Q: The target is a STAS domain-containing protein from Holophagaceae, possibly just one domain of it: MNLTSRNEDRTATIGLDGRFTFEAHAAFKASTRNALETPGLERIVLDMEKVTYLDASSLGMILLLREAAEARQVSVELRRPSAPVMNLLEVVRFERLFKITS

The starting design is a 65-residue minibinder: SDDRREILRKLLREMEEAIEKLEKQLKKIEDNDDDDDDDETAEKRKIIEKMKALKKLLEEAAQDD

Predicted complex (target, then binder):
């Protein structure tokens, strides 16, 4: 999986491209830690437009990010999940924990 | 609906298998005299804890018929 990062208007947008599995863990941790260290950050957006697959470990990684972000008063938003990814997110009730936008 | 329950049941099986696989990987690292203070090892443990917590919540939701 390839990751991109862009900061604008107190928002860090992390673009996720490919299969989001535990193999992506080191890159995901590095990108999200770097975002959370940004002074004045208010929001992290995980842009899932190019995510083809999520598994149980990637769900765990997103939950861990939410916990770290809440400690810094940073919200986490999930953006543009595909229909299969959105179905999974609904099954695990992530709409109760995250803002999910198209 | 029945589709949601089927997807949930399949997800719970996959979560159990993924947790077991990751725990075996961590045990191999610890058994091979690698330092378990490594940040990657600690992060894997935290991820497994989140997967287990989520699995427990979904199991409780599946029992509320």
């Amino acid at each position: 999986m390839n990751l991109t990062s862009r900061n604008e208007d107190r928002t860090a947008t992390i673009g996720l491209d490919g299969r989001f599995t535990f193999e992506a863990h080191a890159a995901f941790k590095a990108s999200t830690r770097n975002a959370l260290e940004t002074p004045g950050l208010e929001r992290i957006v995980l842009d899932m437009e190019k995510v083809t697959y999520l598994d149980a470990s990637s769900l765990g990684m997103i939950l861990l990010l939410r916990e770290a972000a809440e400690a810094r008063q940073v919200s986490v938003e999930l953006r543009r999940p595909s229909a299969p990814v959105m179905n999974l997110l609904e099954v695990v009730r992530f709409e109760r924990l995250f803002k999910i936008t198209s | 609906s029945d589709d949601r329950r089927e997807i949930l049941r399949k997800l719970l099986r996959e979560m159990e298998e993924a947790i077991e696989k990751l725990e075996k990987q961590l045990k191999k690292i610890e058994d091979n005299d690698d330092d378990d203070d490594d940040d990657e090892t600690a992060e894997k443990r935290k991820i497994i804890e989140k997967m287990k917590a989520l699995k427990k919540l979904l199991e409780e939701a599946a029992q509320d018929d």

How does it sit?

A: All structures and binding outcomes here are computed predictions, not measurements. Two binder helices lie against a mostly helical site. From helix 1, I7 and L8 touch target V91, while L11, M15 and L22 meet target L88, A56 and F22, respectively. From helix 2, I47, M51, L54 and L58 cover a largely nonpolar surface including target A56, L59, M61, L63 and V92. Binder K50 forms a salt bridge with target E67.

Q: What does A18Q, in helix 1, do?

A: Predicted affinity increases. Alanine has no lasting contact, whereas glutamine reaches target D55 and hydrogen-bonds to the backbone of target A56 and S57, probably satisfying polar groups that alanine cannot. This mutant becomes the parent sequence, the basis for further edits and comparisons.

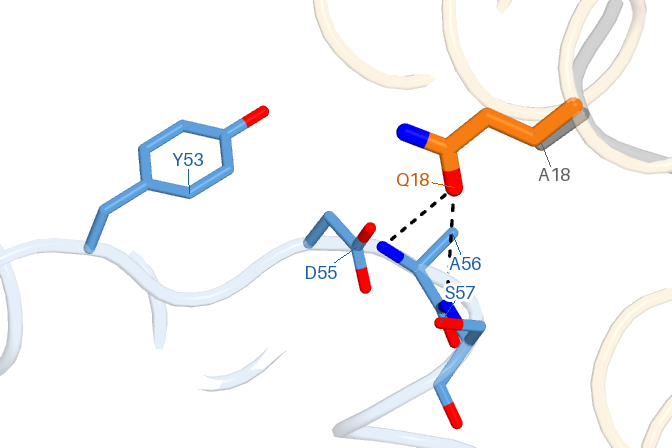
A18Q is shown with the old side chain gray, the new one orange, and target Y53, D55, A56 and S57 blue. These views use one predicted model apiece and draw its polar contacts as dashes; a bond that most other predictions lack is treated as absent in the text.

Q: What about Q18R+E20A+E43D?

A: This mutant is a poorer predicted binder. Arginine rests against target S57 without glutamine's backbone hydrogen bonds. Binder position 20 stays off the interface, and D43 preserves the contacts with target H25 and K29. That makes Q18R the likeliest cause, though it is not isolated.

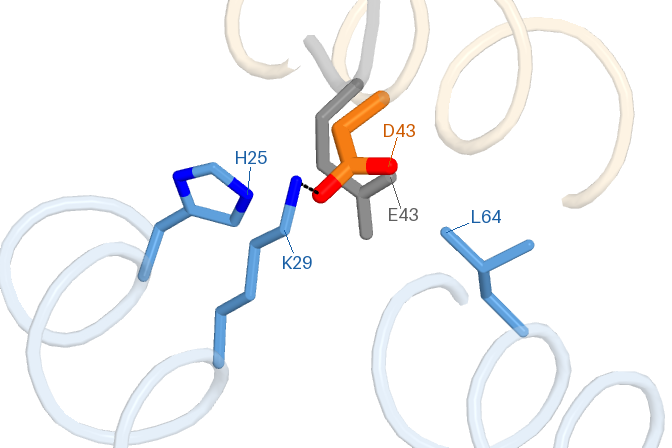
E43D is shown with target H25, K29 and L64.

Q: And R4E, reversing a charge early in helix 1?

A: It is predicted to be deleterious. Arginine grazes target E90 and V91, and glutamate only V91. Repulsion from target E90 is possible, but such faint contacts explain little.

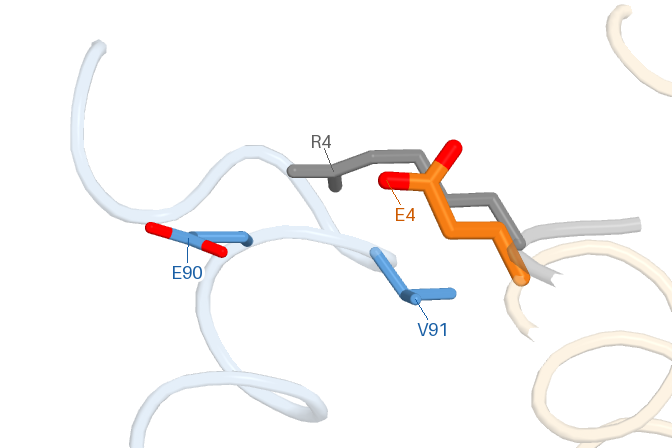
R4E appears beside target E90 and V91.

Q: How does K46V+I47F+L54F, in helix 2, fare?

A: The modelled interface deteriorates. Valine loses lysine's contact with target L64. Binder F47 trades target H25 for G60, and binder F54 adds target F94, while binder Q18 loses its hydrogen bond to target A56. The rings may shift how the binder sits, but no single edit can be blamed.

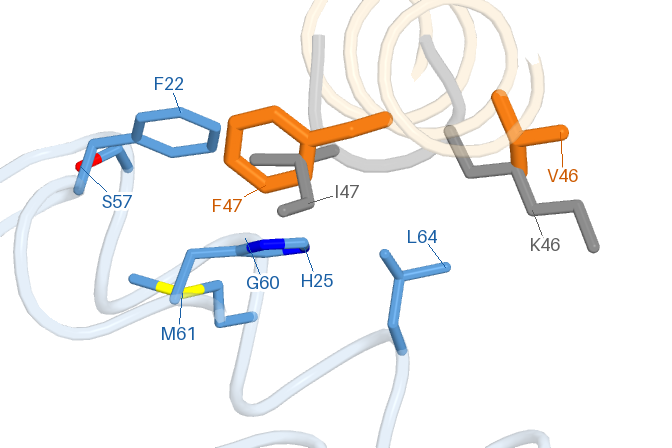
I47F and K46V are drawn with target F22, H25, S57, G60, M61 and L64.

Q: What happens with L58F, further along that helix?

A: Predicted affinity decreases. Either side chain touches target V92, so the ring gains no partner, and binder Q18 loses its hydrogen bond to the backbone of target S57. The bulk may displace the binder.

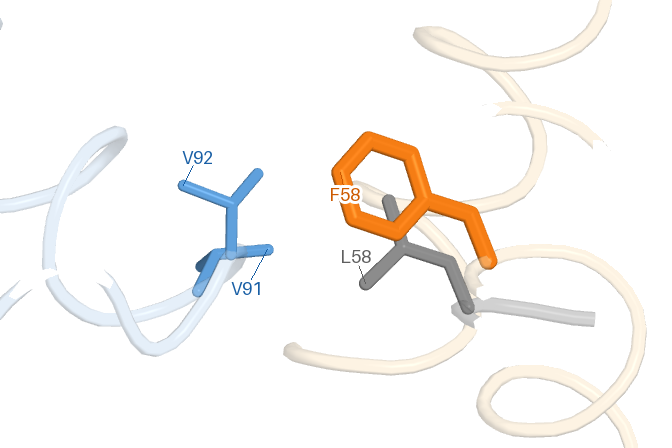
L58F is shown near target V91 and V92.

Q: And R4N+E43N+M51Y?

A: This mutant is a far poorer predicted binder. It cannot be placed reliably on the target, so its contacts are unknown. In the parent sequence, E43 pairs with target K29, and M51 fits against target A56 and S57. Lost charge or a crowding tyrosine could matter, but both are guesses.

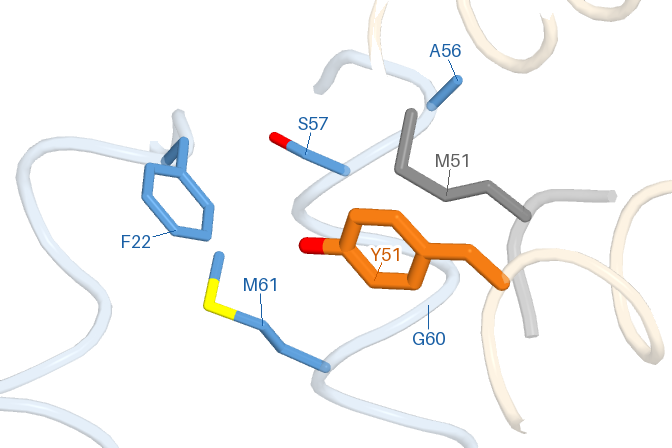
M51Y appears with target F22, A56, S57, G60 and M61.

Q: What does E40W+I47N+L58Q do?

A: The modelled interface deteriorates sharply. Tryptophan extends position 40's contact from target H25 to F22 and A26, and glutamine still meets target V92. Asparagine hydrogen-bonds to the backbone of target S57 but gives up isoleucine's contacts with target F22, H25 and L64. Making two hydrophobic positions polar plausibly outweighs any gain.

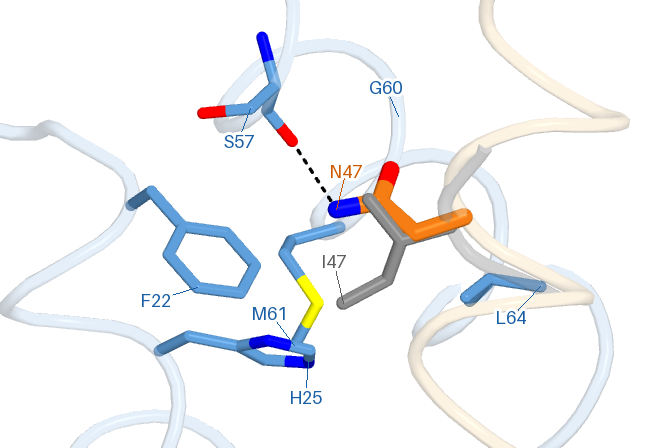
I47N is drawn among target F22, H25, S57, G60, M61 and L64.

Q: How about K55R, in helix 2?

A: It is predicted to be neutral. Neither side chain holds a target contact, and the charge is conserved. The parent sequence still carries only A18Q.

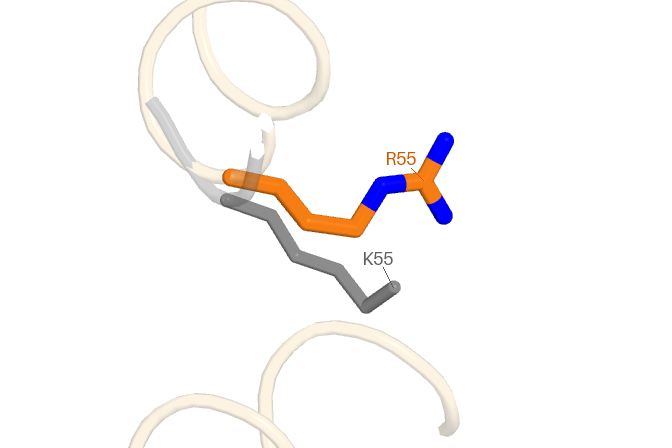
K55R is shown with no target residue close enough to draw.

Q: And M15A+E40L+K44Y, across both helices?

A: Predicted affinity increases greatly, and this mutant becomes the parent sequence. Yet each edited position touches less: 15 now only brushes target A56, 40 leaves target H25, and 44 leaves target F22 and merely skims H25. Elsewhere, binder L11 gains target A56 and L59, and binder E14 hydrogen-bonds to the backbone of target A56. Binder Q18 gives up target D55 and its backbone bonds, instead lying against target F22 and hydrogen-bonding to target S57. Removing methionine's bulk may let helix 1 settle differently, but the credit belongs to the edits together.

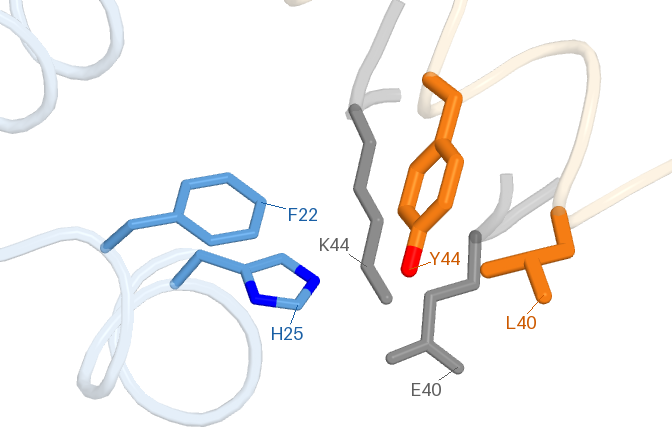
K44Y and E40L appear with target F22 and H25.

Q: What does L54T, in helix 2, do?

A: It is predicted to be strongly deleterious. Leucine spans target A56, L59 and L63, whereas threonine meets only target G60. Binder Q18 also loses its bond to target S57, and binder K46 leaves target L64. Threonine seems too short and polar for this hydrophobic patch.

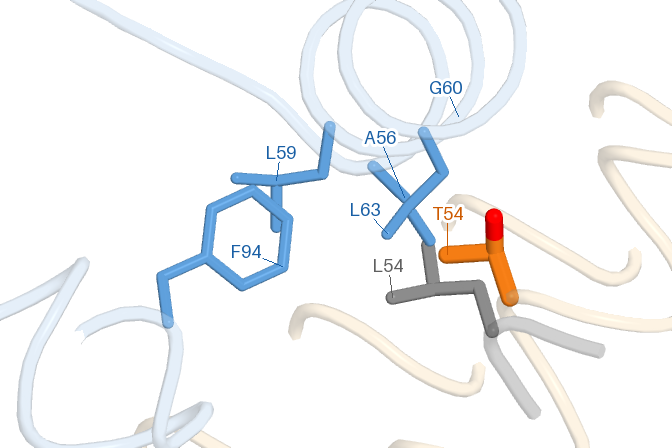
L54T is shown with target A56, L59, G60, L63 and F94.

Q: And K52R, on the same helix?

A: Predicted affinity is essentially unchanged. Neither residue engages the target, and a new contact between binder L11 and target D55 brings no evident benefit.

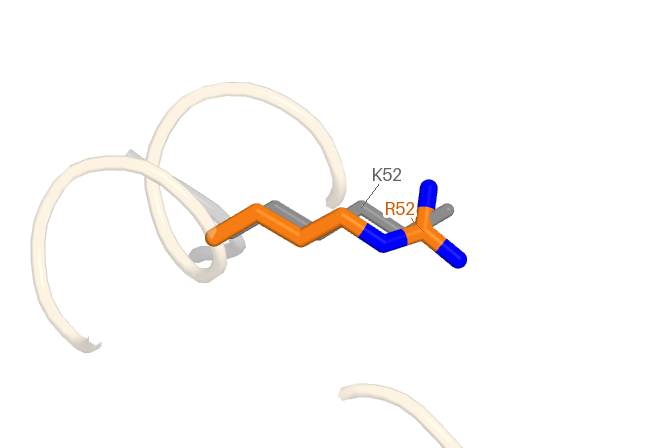
K52R appears without any target residue in drawing range.

Q: What about E14Q, in helix 1?

A: The edit is predicted to be neutral, and it is not carried forward. Glutamine keeps glutamate's hydrogen bonds to target Y53 and the A56 backbone, and touches target D55 without the like charge. Relieving that repulsion might be expected to help, but the shared hydrogen bonds appear to matter more than charge.

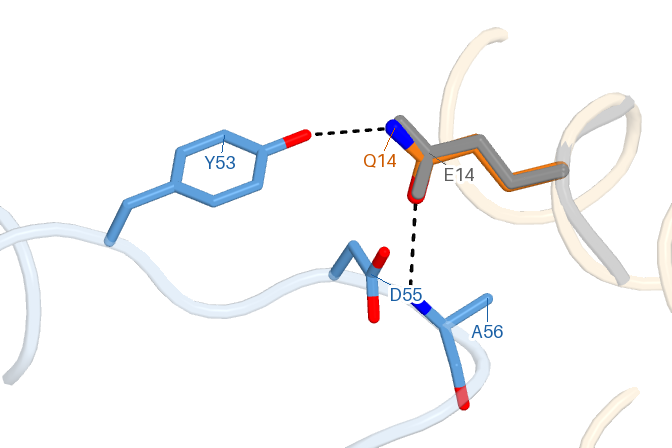
E14Q is drawn beside target Y53, D55 and A56.

Q: How does Q18S fare?

A: This mutant is a much poorer predicted binder. Serine loses both the contact with target F22 and the hydrogen bond to target S57, while binder L54 shifts from target L63 to V92. Polarity alone seems insufficient without glutamine's reach.

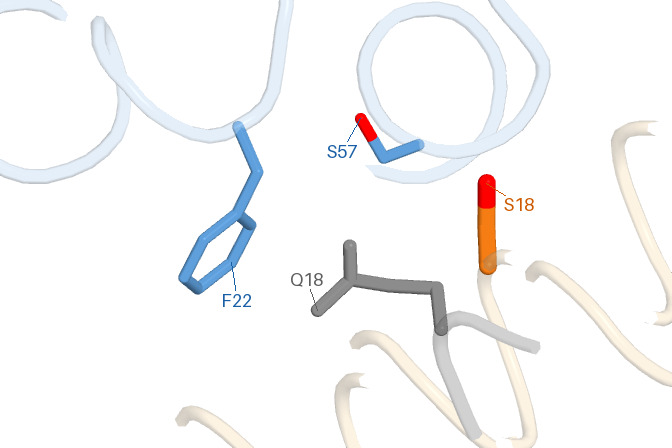
Q18S is shown with target F22 and S57.

Q: And I7V+K10M+D64R, near the binder's ends?

A: Predicted affinity decreases steeply. Valine still touches target V91, but methionine loses lysine's hydrogen bond to target Y53. Arginine replaces a salt bridge to target R93 with like charges. Binder R4 also leaves target V91, and binder Q18 returns from target F22 to its earlier backbone bonds. Both broken polar pairings may contribute.

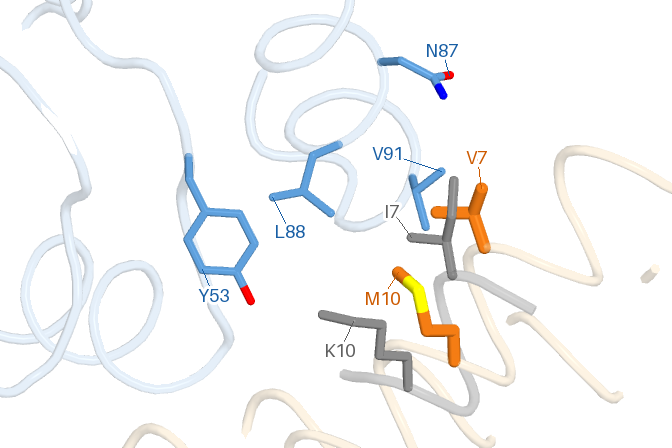
I7V and K10M appear with target Y53, N87, L88 and V91.

Q: What happens with L54I?

A: The modelled interface deteriorates. Isoleucine keeps leucine's partners and adds target V92 and F94, and binder Q18 gains hydrogen bonds to target D55 and A56. However, binder R4 and I7 both leave target V91. Branching nearer the backbone may tilt the binder, so local gains come at a cost elsewhere.

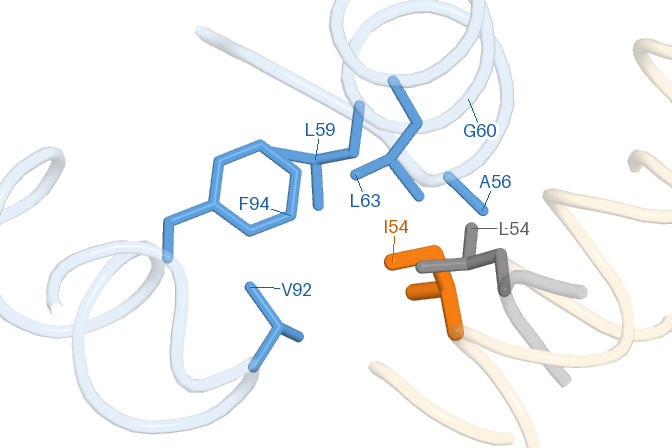
L54I is drawn among target A56, L59, G60, L63, V92 and F94.

Q: And D64N, at the end of helix 2?

A: It is predicted to be deleterious. Aspartate forms a salt bridge with target R93, while the similarly sized but uncharged asparagine holds no contact. This suggests that the charge matters, consistent with the mutant containing D64R.

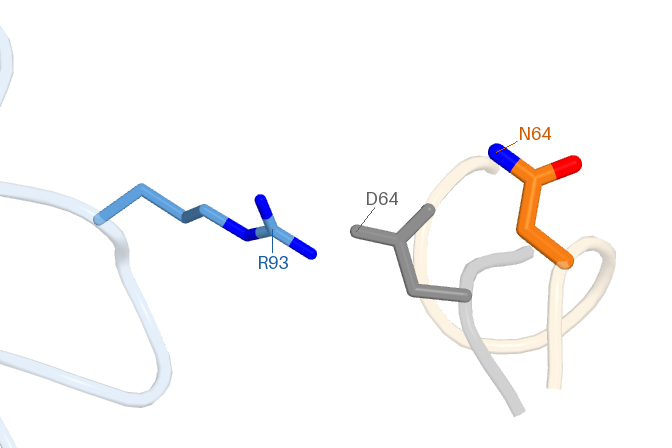
D64N is shown with target R93.

Q: Which design comes out best overall?

A: M15A+A18Q+E40L+K44Y is a far better predicted binder than the start, with a confidently modelled interface: SDDRREILRKLLREAEEQIEKLEKQLKKIEDNDDDDDDDLTAEYRKIIEKMKALKKLLEEAAQDD

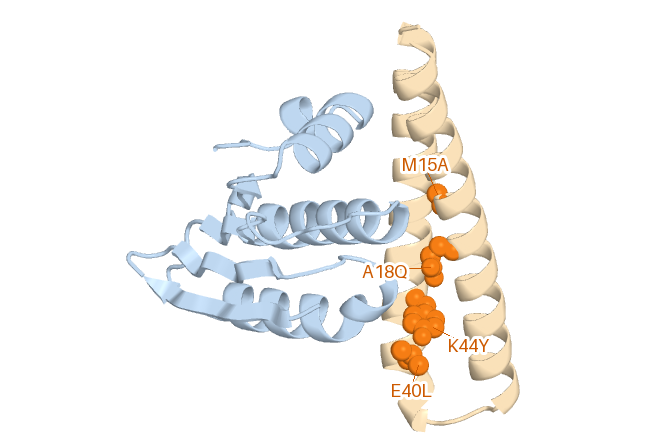
The final complex shows the target in pale blue and the binder in pale orange, with side chains that differ from the start as orange spheres.

Q: What does this target want from a binder?

A: The predictions favor a hydrophobic center with well-placed polar partners around it. Binder position 54, against target A56, L59 and L63, prefers leucine to threonine or isoleucine, and position 58 prefers leucine to phenylalanine. Binder L11, I47 and M51 add nonpolar contacts, though none is edited alone.

Around that center, they favor glutamine at binder position 18 to reach target S57, glutamate or glutamine at 14 for target Y53 and A56, and a negative charge at 64 facing target R93. Binder A15, L40 and Y44 are favored as a set, while positions 52 and 55 accept lysine or arginine.

They argue against shortening binder Q18, reversing the charge of binder R4, and putting polar residues or bulky rings on the hydrophobic face of helix 2, although some of that evidence comes from combined edits. Touching more target residues does not by itself increase predicted affinity.